Minibinder designs against an Actinomycetes effector-binding domain-containing protein

The target was an effector-binding domain-containing protein from Actinomycetes, possibly a single domain of it.

Target sequence: MTDGALRLEPLPALRLAQLSGEVDETHEIPAMVDDLLGALNTRLTAAGVPLDGRVVRTYYGRPDGSKIDVAVGTLLDPGAQPVAGLELAELPGEDRAAVVAYQGPVEDVEGAWNALDVALAERGLEARGPYRQVHLEDEEGRRVVELQCPVREAGSACP

Starting binder sequence: MSRDELLARRERTYARLAERRAEYRARIREAPSPEAKEELGEELFRELMRVFLRMEFADLVRRLR

Computed backbone of the complex, before any changes:
Amino acid sequence: MTDGALRLEPLPALRLAQLSGEVDETHEIPAMVDDLLGALNTRLTAAGVPLDGRVVRTYYGRPDGSKIDVAVGTLLDPGAQPVAGLELAELPGEDRAAVVAYQGPVEDVEGAWNALDVALAERGLEARGPYRQVHLEDEEGRRVVELQCPVREAGSACP
Amino acid sequence: MSRDELLARRERTYARLAERRAEYRARIREAPSPEAKEELGEELFRELMRVFLRMEFADLVRRLR
Repeated sequence: MTDGALRLEPLPALRLAQLSGEVDETHEIPAMVDDLLGALNTRLTAAGVPLDGRVVRTYYGRPDGSKIDVAVGTLLDPGAQPVAGLELAELPGEDRAAVVAYQGPVEDVEGAWNALDVALAERGLEARGPYRQVHLEDEEGRRVVELQCPVREAGSACP
Repeated sequence: MSRDELLARRERTYARLAERRAEYRARIREAPSPEAKEELGEELFRELMRVFLRMEFADLVRRLR
């Protein structure tokens, strides 16, 4: 991984118009995302909101390990009104997050994740939820996907 | 790798994650405090997402090509 895919930086708070659901097992996530994305696009179209490709998927595991909460939404500009039929969500900003941007071959993506694990371990950090998967376009219209994972000091158990 | 082999590998990966979830849930039930339960839950979720997101990114790239 030599393309600058890994960064440690703060994350801004985000405003989203979204839909959400819950699953028990990770294998259920793809079908849930497909359903939520389809419904999201239908409601955005009905509301006259352009589909600009700025989709955010959010994953959060409940502390007791019982469910994974999954959300799919679109970014709202500051001051934009809520969208009828969609939830308004505000993801809090994060002081420190690991960000991996993807534009490369499959092997490069896996290598980037391995390098992220090593870099976090070397710094005494570990990823924590909620995880953000942000779909963007670069200036040339190409798809960019960012994984945004808040981080904290590793090995800390609450007293 | 053939399509059948790729699908089988994904299925084995998901089966492993389900086993990890079951193991962690048992540990969470046995944990002595709410804080210990939350730490285990966060540890589980980190493992699930690490494996799941790697796998989904690889599939996304293949589909976009």

All structures and outcomes here were computed by a prediction model, and no binding was measured.

1. The edits M49N, F52I and L64F greatly reduced predicted binding relative to the starting design. In the binder's second helix, M49 had rested against target Y59 and Y131, and F52 against target I29, P30 and Y59, while L64 only grazed target R143. The variant could not be placed reliably. A polar side chain at 49 and a smaller one at 52 probably suited this nonpolar surface poorly.

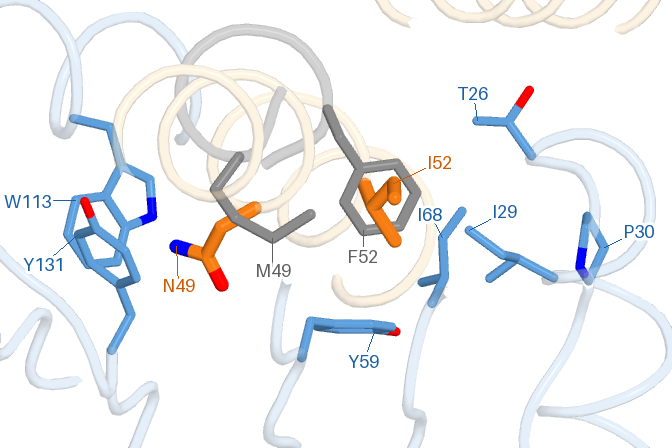
M49N and F52I near target I29, P30, Y59 and Y131, with old side chains gray, new ones orange and target residues blue. Throughout, dashed lines are the polar contacts of just the one model drawn; some don't hold up in repeat predictions, and the text doesn't count them.

2. R21K, L48R and L53F, also made on the starting design, improved predicted binding. L48 had touched target T26, whereas R48 formed a salt bridge with target E25, hydrogen-bonded to the backbone of D24 and G65, and lay against I68. In the binder's first helix, K21 retained the arginine's links to target D24, E25 and S66. F53 kept target Y59, W113 and Y131 and exchanged L147 for E110. An added positive charge by an acidic patch and a ring among aromatic residues were both plausible gains, although the binder also shifted. All three edits were carried forward.

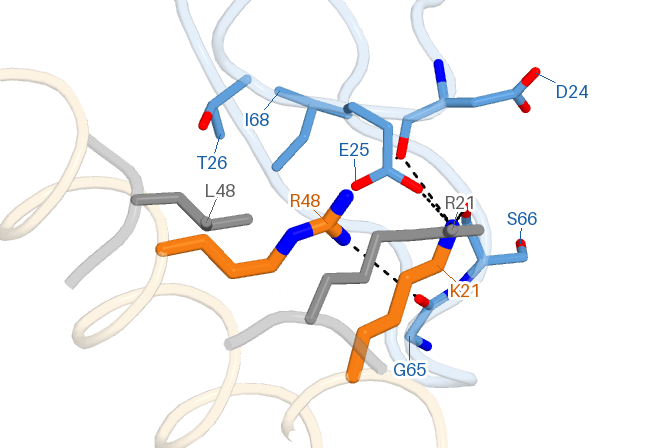
R21K and L48R beside target D24, E25, T26, G65, S66 and I68.

3. I28L, L44K and F53A were strongly disfavored by the calculation compared with design 2, the best design so far. No dependable binding position emerged. Alanine removed the ring that had met target Y59, E110, W113 and Y131, a likely cause. However, binder I28 and L44 had touched target D64 and G65, so their replacement may also have mattered.

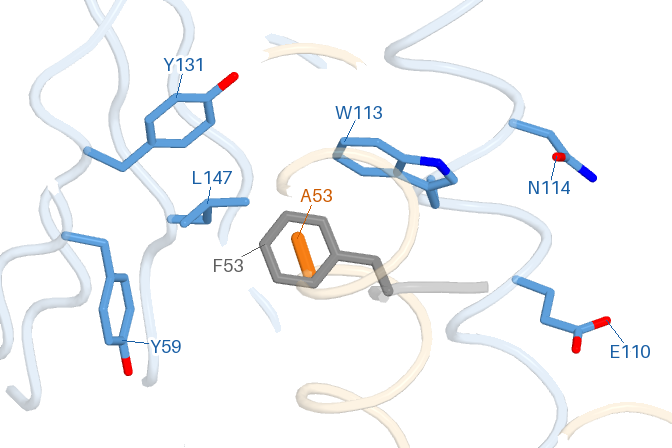
F53A among target Y59, E110, W113 and Y131.

4. With L44F, F45Y and F57Q, predicted binding was essentially unchanged. Y45 kept the phenylalanine's contacts with target Y59, Y60, G61, I68 and Y131 and added hydrogen bonds to the backbone of Y59 and Y131. F44 sat on target G65 as leucine had, and residue 57 moved from target E110 to G111. The new bonds may only have repaid the cost of taking a hydroxyl out of water. Design 2 was retained.

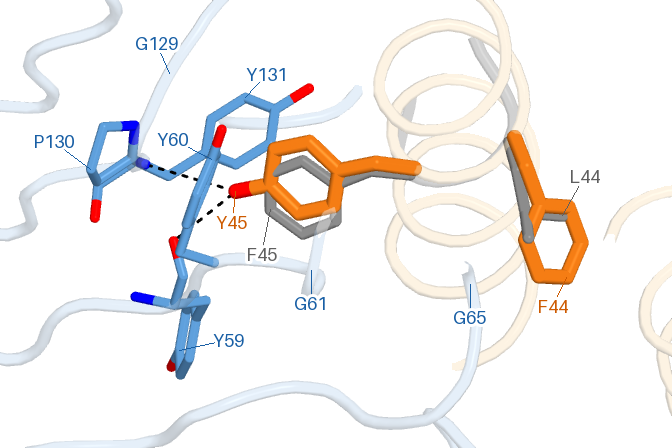
F45Y and L44F with target Y59, Y60, G61, G65 and Y131.

5. K21R, R25T and R62K were predicted to impair binding severely. R25 had hydrogen-bonded to the backbone of target D64 and lain along G65 and S66, but the short threonine made no lasting contact. Residue 62 traded a salt bridge with target D108 for contact with V106. Because R21 preserved the lysine's polar bonds, the losses at 25 and 62 seemed the likelier explanation.

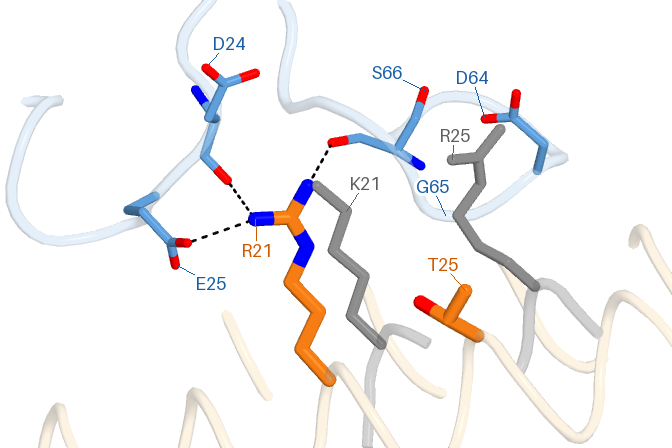
K21R and R25T next to target D24, E25, D64, G65 and S66.

6. After Y14L, E39D and R46W, the modelled interface deteriorated. R46 had formed a salt bridge with target E126 and a hydrogen bond to the backbone of A127. Tryptophan replaced these with nonpolar contacts to target L116, A127, Y131 and C149. L14 still touched target H27, and D39 still paired with target R128 and R152, suggesting that extra packing at 46 did not compensate for the lost polar bonds.

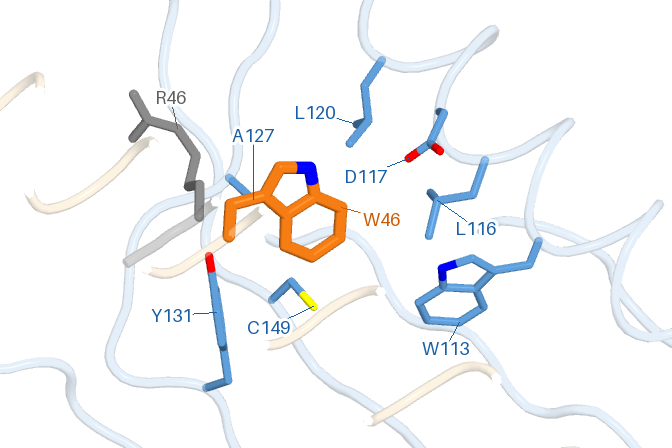
R46W near target L116, A127, Y131 and C149.

7. The calculation disfavored Y14H, F45M and F52T. M45 reached most of the ring's former partners but lost target I68. F52 had covered target T26, I29 and P30, whereas threonine only brushed the first two. H14 stayed on target H27. Thinner nonpolar coverage at 45 and 52 was a plausible cause, along with the loss of the hydrogen bond from binder R48 to target D24.

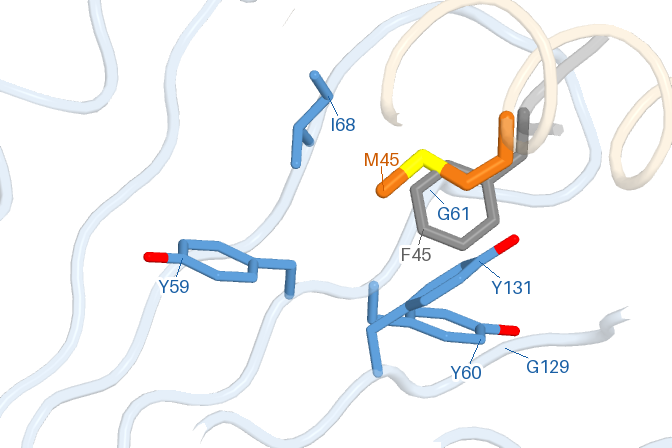
F45M against target Y59, Y60, G61, I68 and Y131.

8. F45P, R48L and R62K were expected to hurt binding badly, and the model found no convincing placement. Proline removed the ring that had rested on the target's strands, and it tends to disrupt a helix. Leucine at 48 could not reproduce the arginine's bonds to target D24, E25 and G65. The edit at 62 also altered the partner of target D108.

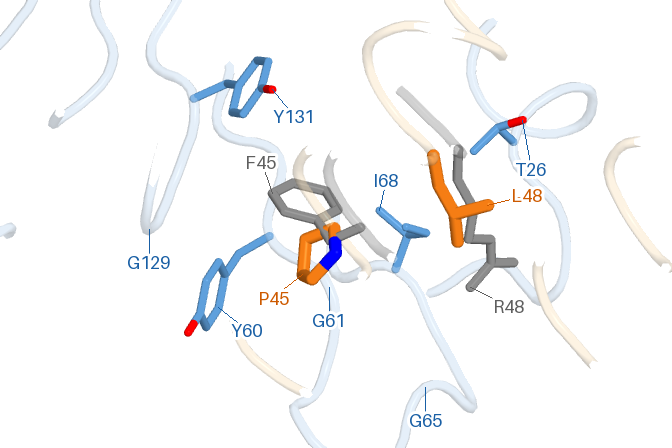
F45P and R48L, laid onto the earlier design's pose, near target T26, G61, G65, I68 and Y131.

9. F45Y, R46Y and F57S reduced predicted binding. Y46 touched target A127, R128 and Y131 and bonded to the backbone of G129, but lacked the salt bridge to E126. Binder E38 and E39 also lost their salt bridges to target R128, and S57 scarcely reached target E110. Y45 kept its packing and had been tolerated in design 4, which pointed toward the other two edits.

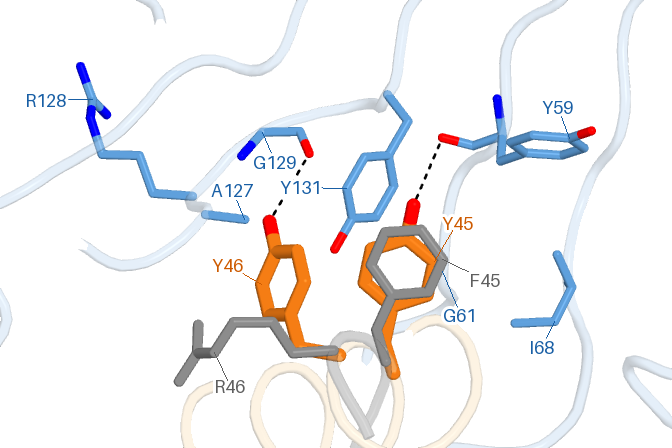
F45Y and R46Y with target Y59, A127, R128, G129 and Y131.

10. With L17E, I28R and F45L, the modelled interface deteriorated sharply. L45 held on to target Y60, G61 and Y131 but no longer reached Y59 or I68. E17 gained a hydrogen bond to target T26, and R28 remained against target D64, yet binder K21 and R25 lost their bonds to the backbone of target S66 and D64. Poorer filling at 45 and a looser hold on that loop may both have contributed.

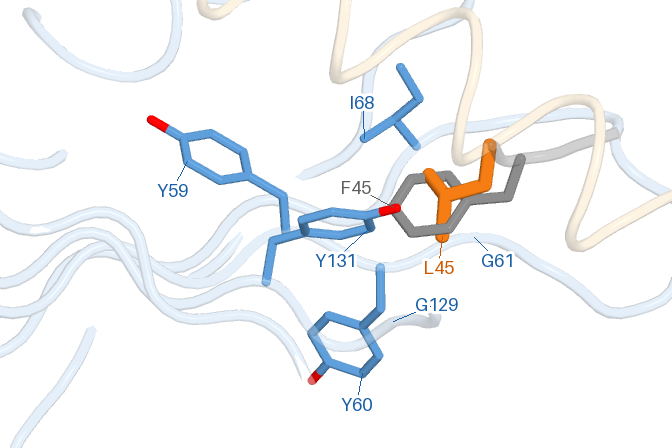
F45L beside target Y59, Y60, G61, I68 and Y131.

11. R25N, F45K and R46K greatly reduced predicted binding, leaving the binder's position uncertain. Lysine at 45 put a charge where a ring had nestled among target Y59, I68 and Y131, which was probably costly. The other edits removed arginines that had bonded to the backbone of target D64 and A127, so no single cause could be assigned.

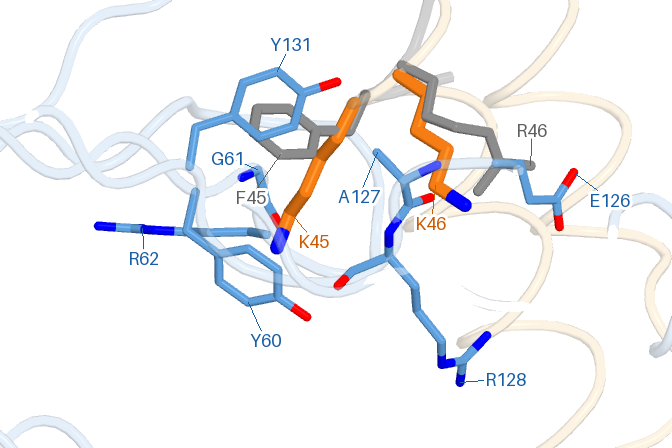
F45K and R46K, superimposed on the earlier design's pose, near target Y60, G61, E126, A127 and Y131.

12. L6F, R29A and R50A were favored by the calculation over design 2. Binder residues 6 and 29 had no persistent target contact before or after. R50 had formed a salt bridge with target D117, which alanine hardly reached. Elsewhere, binder F52, F53 and L60 gained contacts with target E110, N114 and D108, respectively, while binder F57 left E110. The contacts did not clearly explain the gain, though the salt bridge appeared dispensable. All three edits were kept, making this the best design so far.

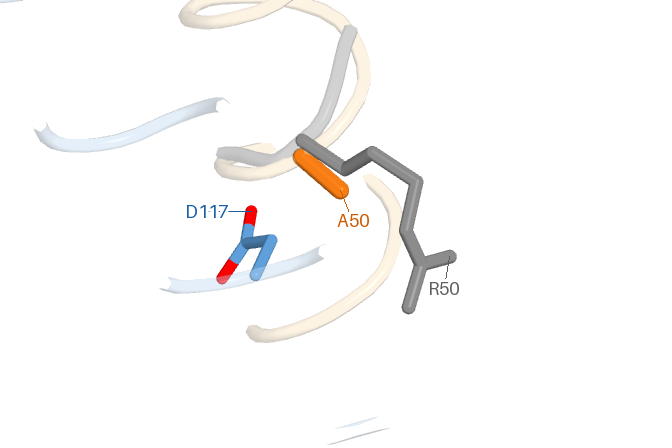
R50A opposite target D117.

13. I28R, R46V and R48Y were predicted to impair binding heavily relative to design 12. The variant had no trustworthy placement. Neither valine nor tyrosine could supply the charges that had paired R46 with target E126 and R48 with target E25, so two separate polar anchors were probably lost together. The effect of replacing I28, which had rested on target D64, could not be separated.

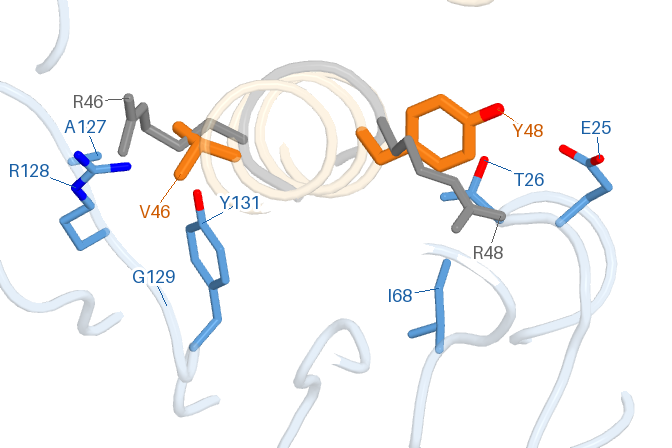
R48Y and R46V near target E25, I68, A127 and R128.

14. The combination of R25N, E42D and R63Q was strongly disfavored by the calculation. N25 only skimmed target D64 and G65, without the arginine's backbone hydrogen bond. D42 lost the glutamate's contact with target R128 and its bond to the backbone of G129. Residue 63 made no sustained contact in either form. Binder K21 also lost its bonds to target D24 and S66. Side-chain reach seemed to matter, since the edit at 42 preserved charge.

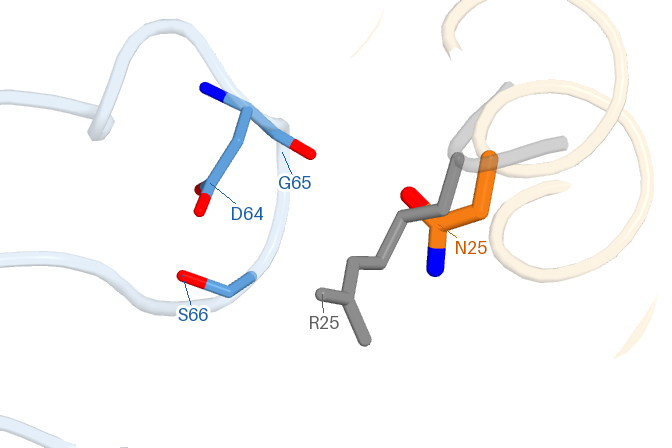
R25N alongside target D64, G65 and S66.

15. R10H, F45I and F57L caused a large drop in predicted binding. I45 retained target G61, I68 and Y131 but lost Y59, Y60 and G129. The binder shifted, and its R48 no longer paired with target E25. Residue 10 lost a marginal contact with target H27, and residue 57 moved from target G111 to V109. As in design 10, a branched aliphatic side chain appeared to be a poor substitute for the flat ring at 45.

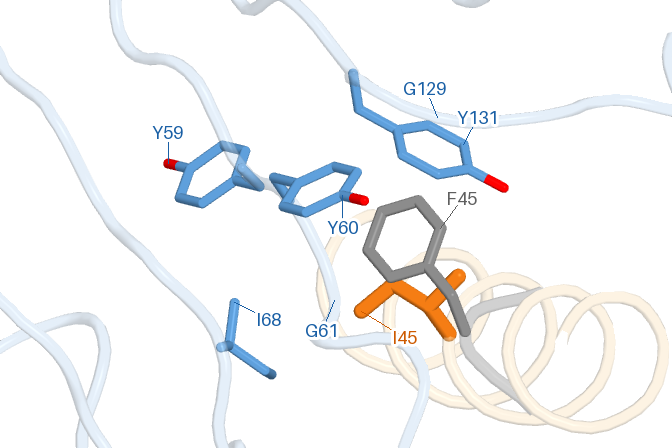
F45I with target Y59, Y60, G61, I68, G129 and Y131.

16. E38D, F53Y and L60Y were expected to hurt binding. Y53 stayed on target W113, reached L147 and hydrogen-bonded to Q133, but gave up E110, N114 and Y131. D38 gained a salt bridge with target R128, and binder residue 60 moved from target D108 to target R57. These new contacts apparently did not offset the losses, which included binder F45's contact with target I68 and R48's salt bridge to target E25.

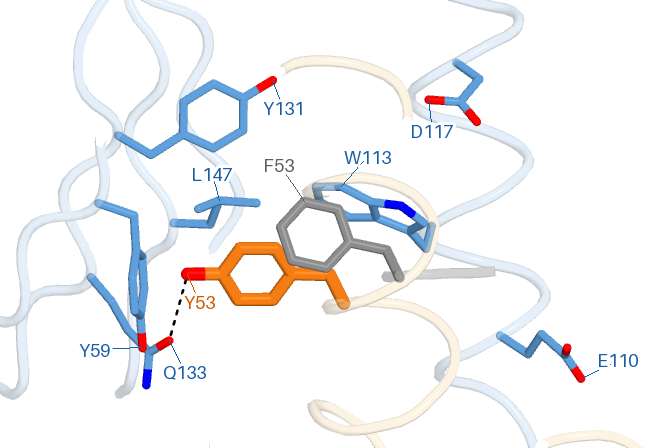
F53Y among target E110, W113, Y131, Q133 and L147.

17. Following I28M, A50K and F53K, the modelled interface deteriorated markedly. K53 formed a salt bridge with target D117 and touched W113 and L147, but lost the ring's contacts with E110, N114 and Y131. K50 also met target D117, and M28 lay on target D64 and G65. Binder R48 again lost its salt bridge. Pairing with D117 seemed a poor exchange for aromatic packing at 53.

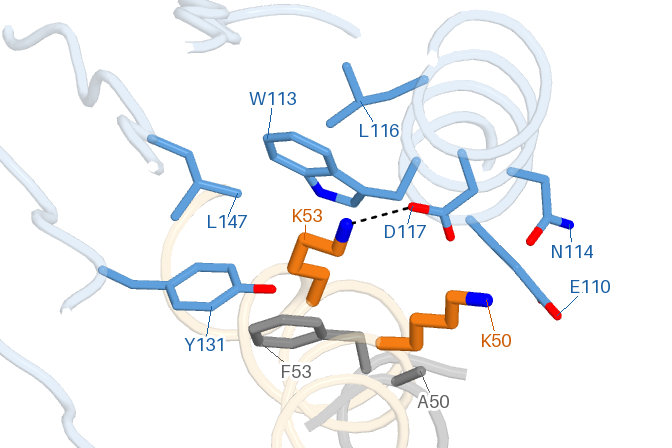
F53K and A50K near target E110, W113, N114, D117 and Y131.

The best design overall was design 12, which carried L6F, R21K, R29A, L48R, R50A and L53F. Its predicted binding was greatly improved over the start, and its interface was modelled with confidence.

Final binder sequence: MSRDEFLARRERTYARLAERKAEYRARIAEAPSPEAKEELGEELFRERMAVFFRMEFADLVRRLR

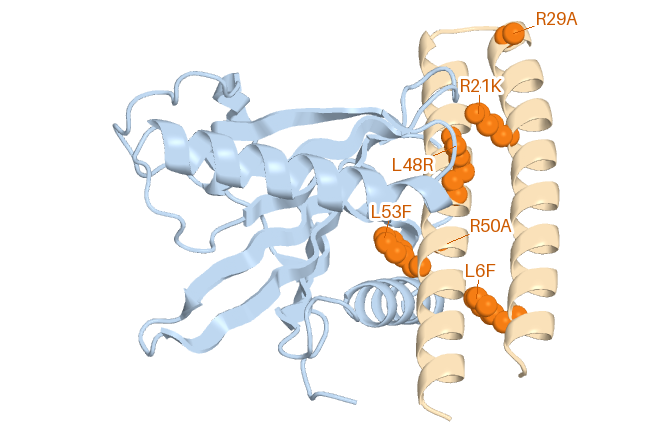
The whole final complex, with the target pale blue, the binder pale orange and side chains that differ from the start as orange spheres.

The predictions favored an aromatic and nonpolar center on the binder's second helix. F45 lay across target Y59, Y60, G61, I68 and Y131, and F53 sat against target W113 and Y131. Between them, M49 and F52 covered the surface around target I29, P30 and Y59. Only tyrosine replaced F45 in any design without a predicted loss, and phenylalanine fared best at 53.

Around this center, the calculation favored long, charged side chains that could also reach the target's backbone. These were binder K21 and R48 at target D24 and E25, R25 along the target's D64 to S66 loop, and R46 at target E126 and A127. Binder E42 reached target R128 and G129, with E39 pairing nearby with target R128 and R152.

Designs were disfavored when they put an aliphatic residue, proline or lysine at 45, removed the ring at 52 or 53, shortened residue 25, or replaced R46 or R48. A salt bridge to target D117 was not needed for predicted binding, and new hydrogen bonds did not rescue designs that lost established contacts. Every design combined several edits, so these preferences for individual positions remained inferences.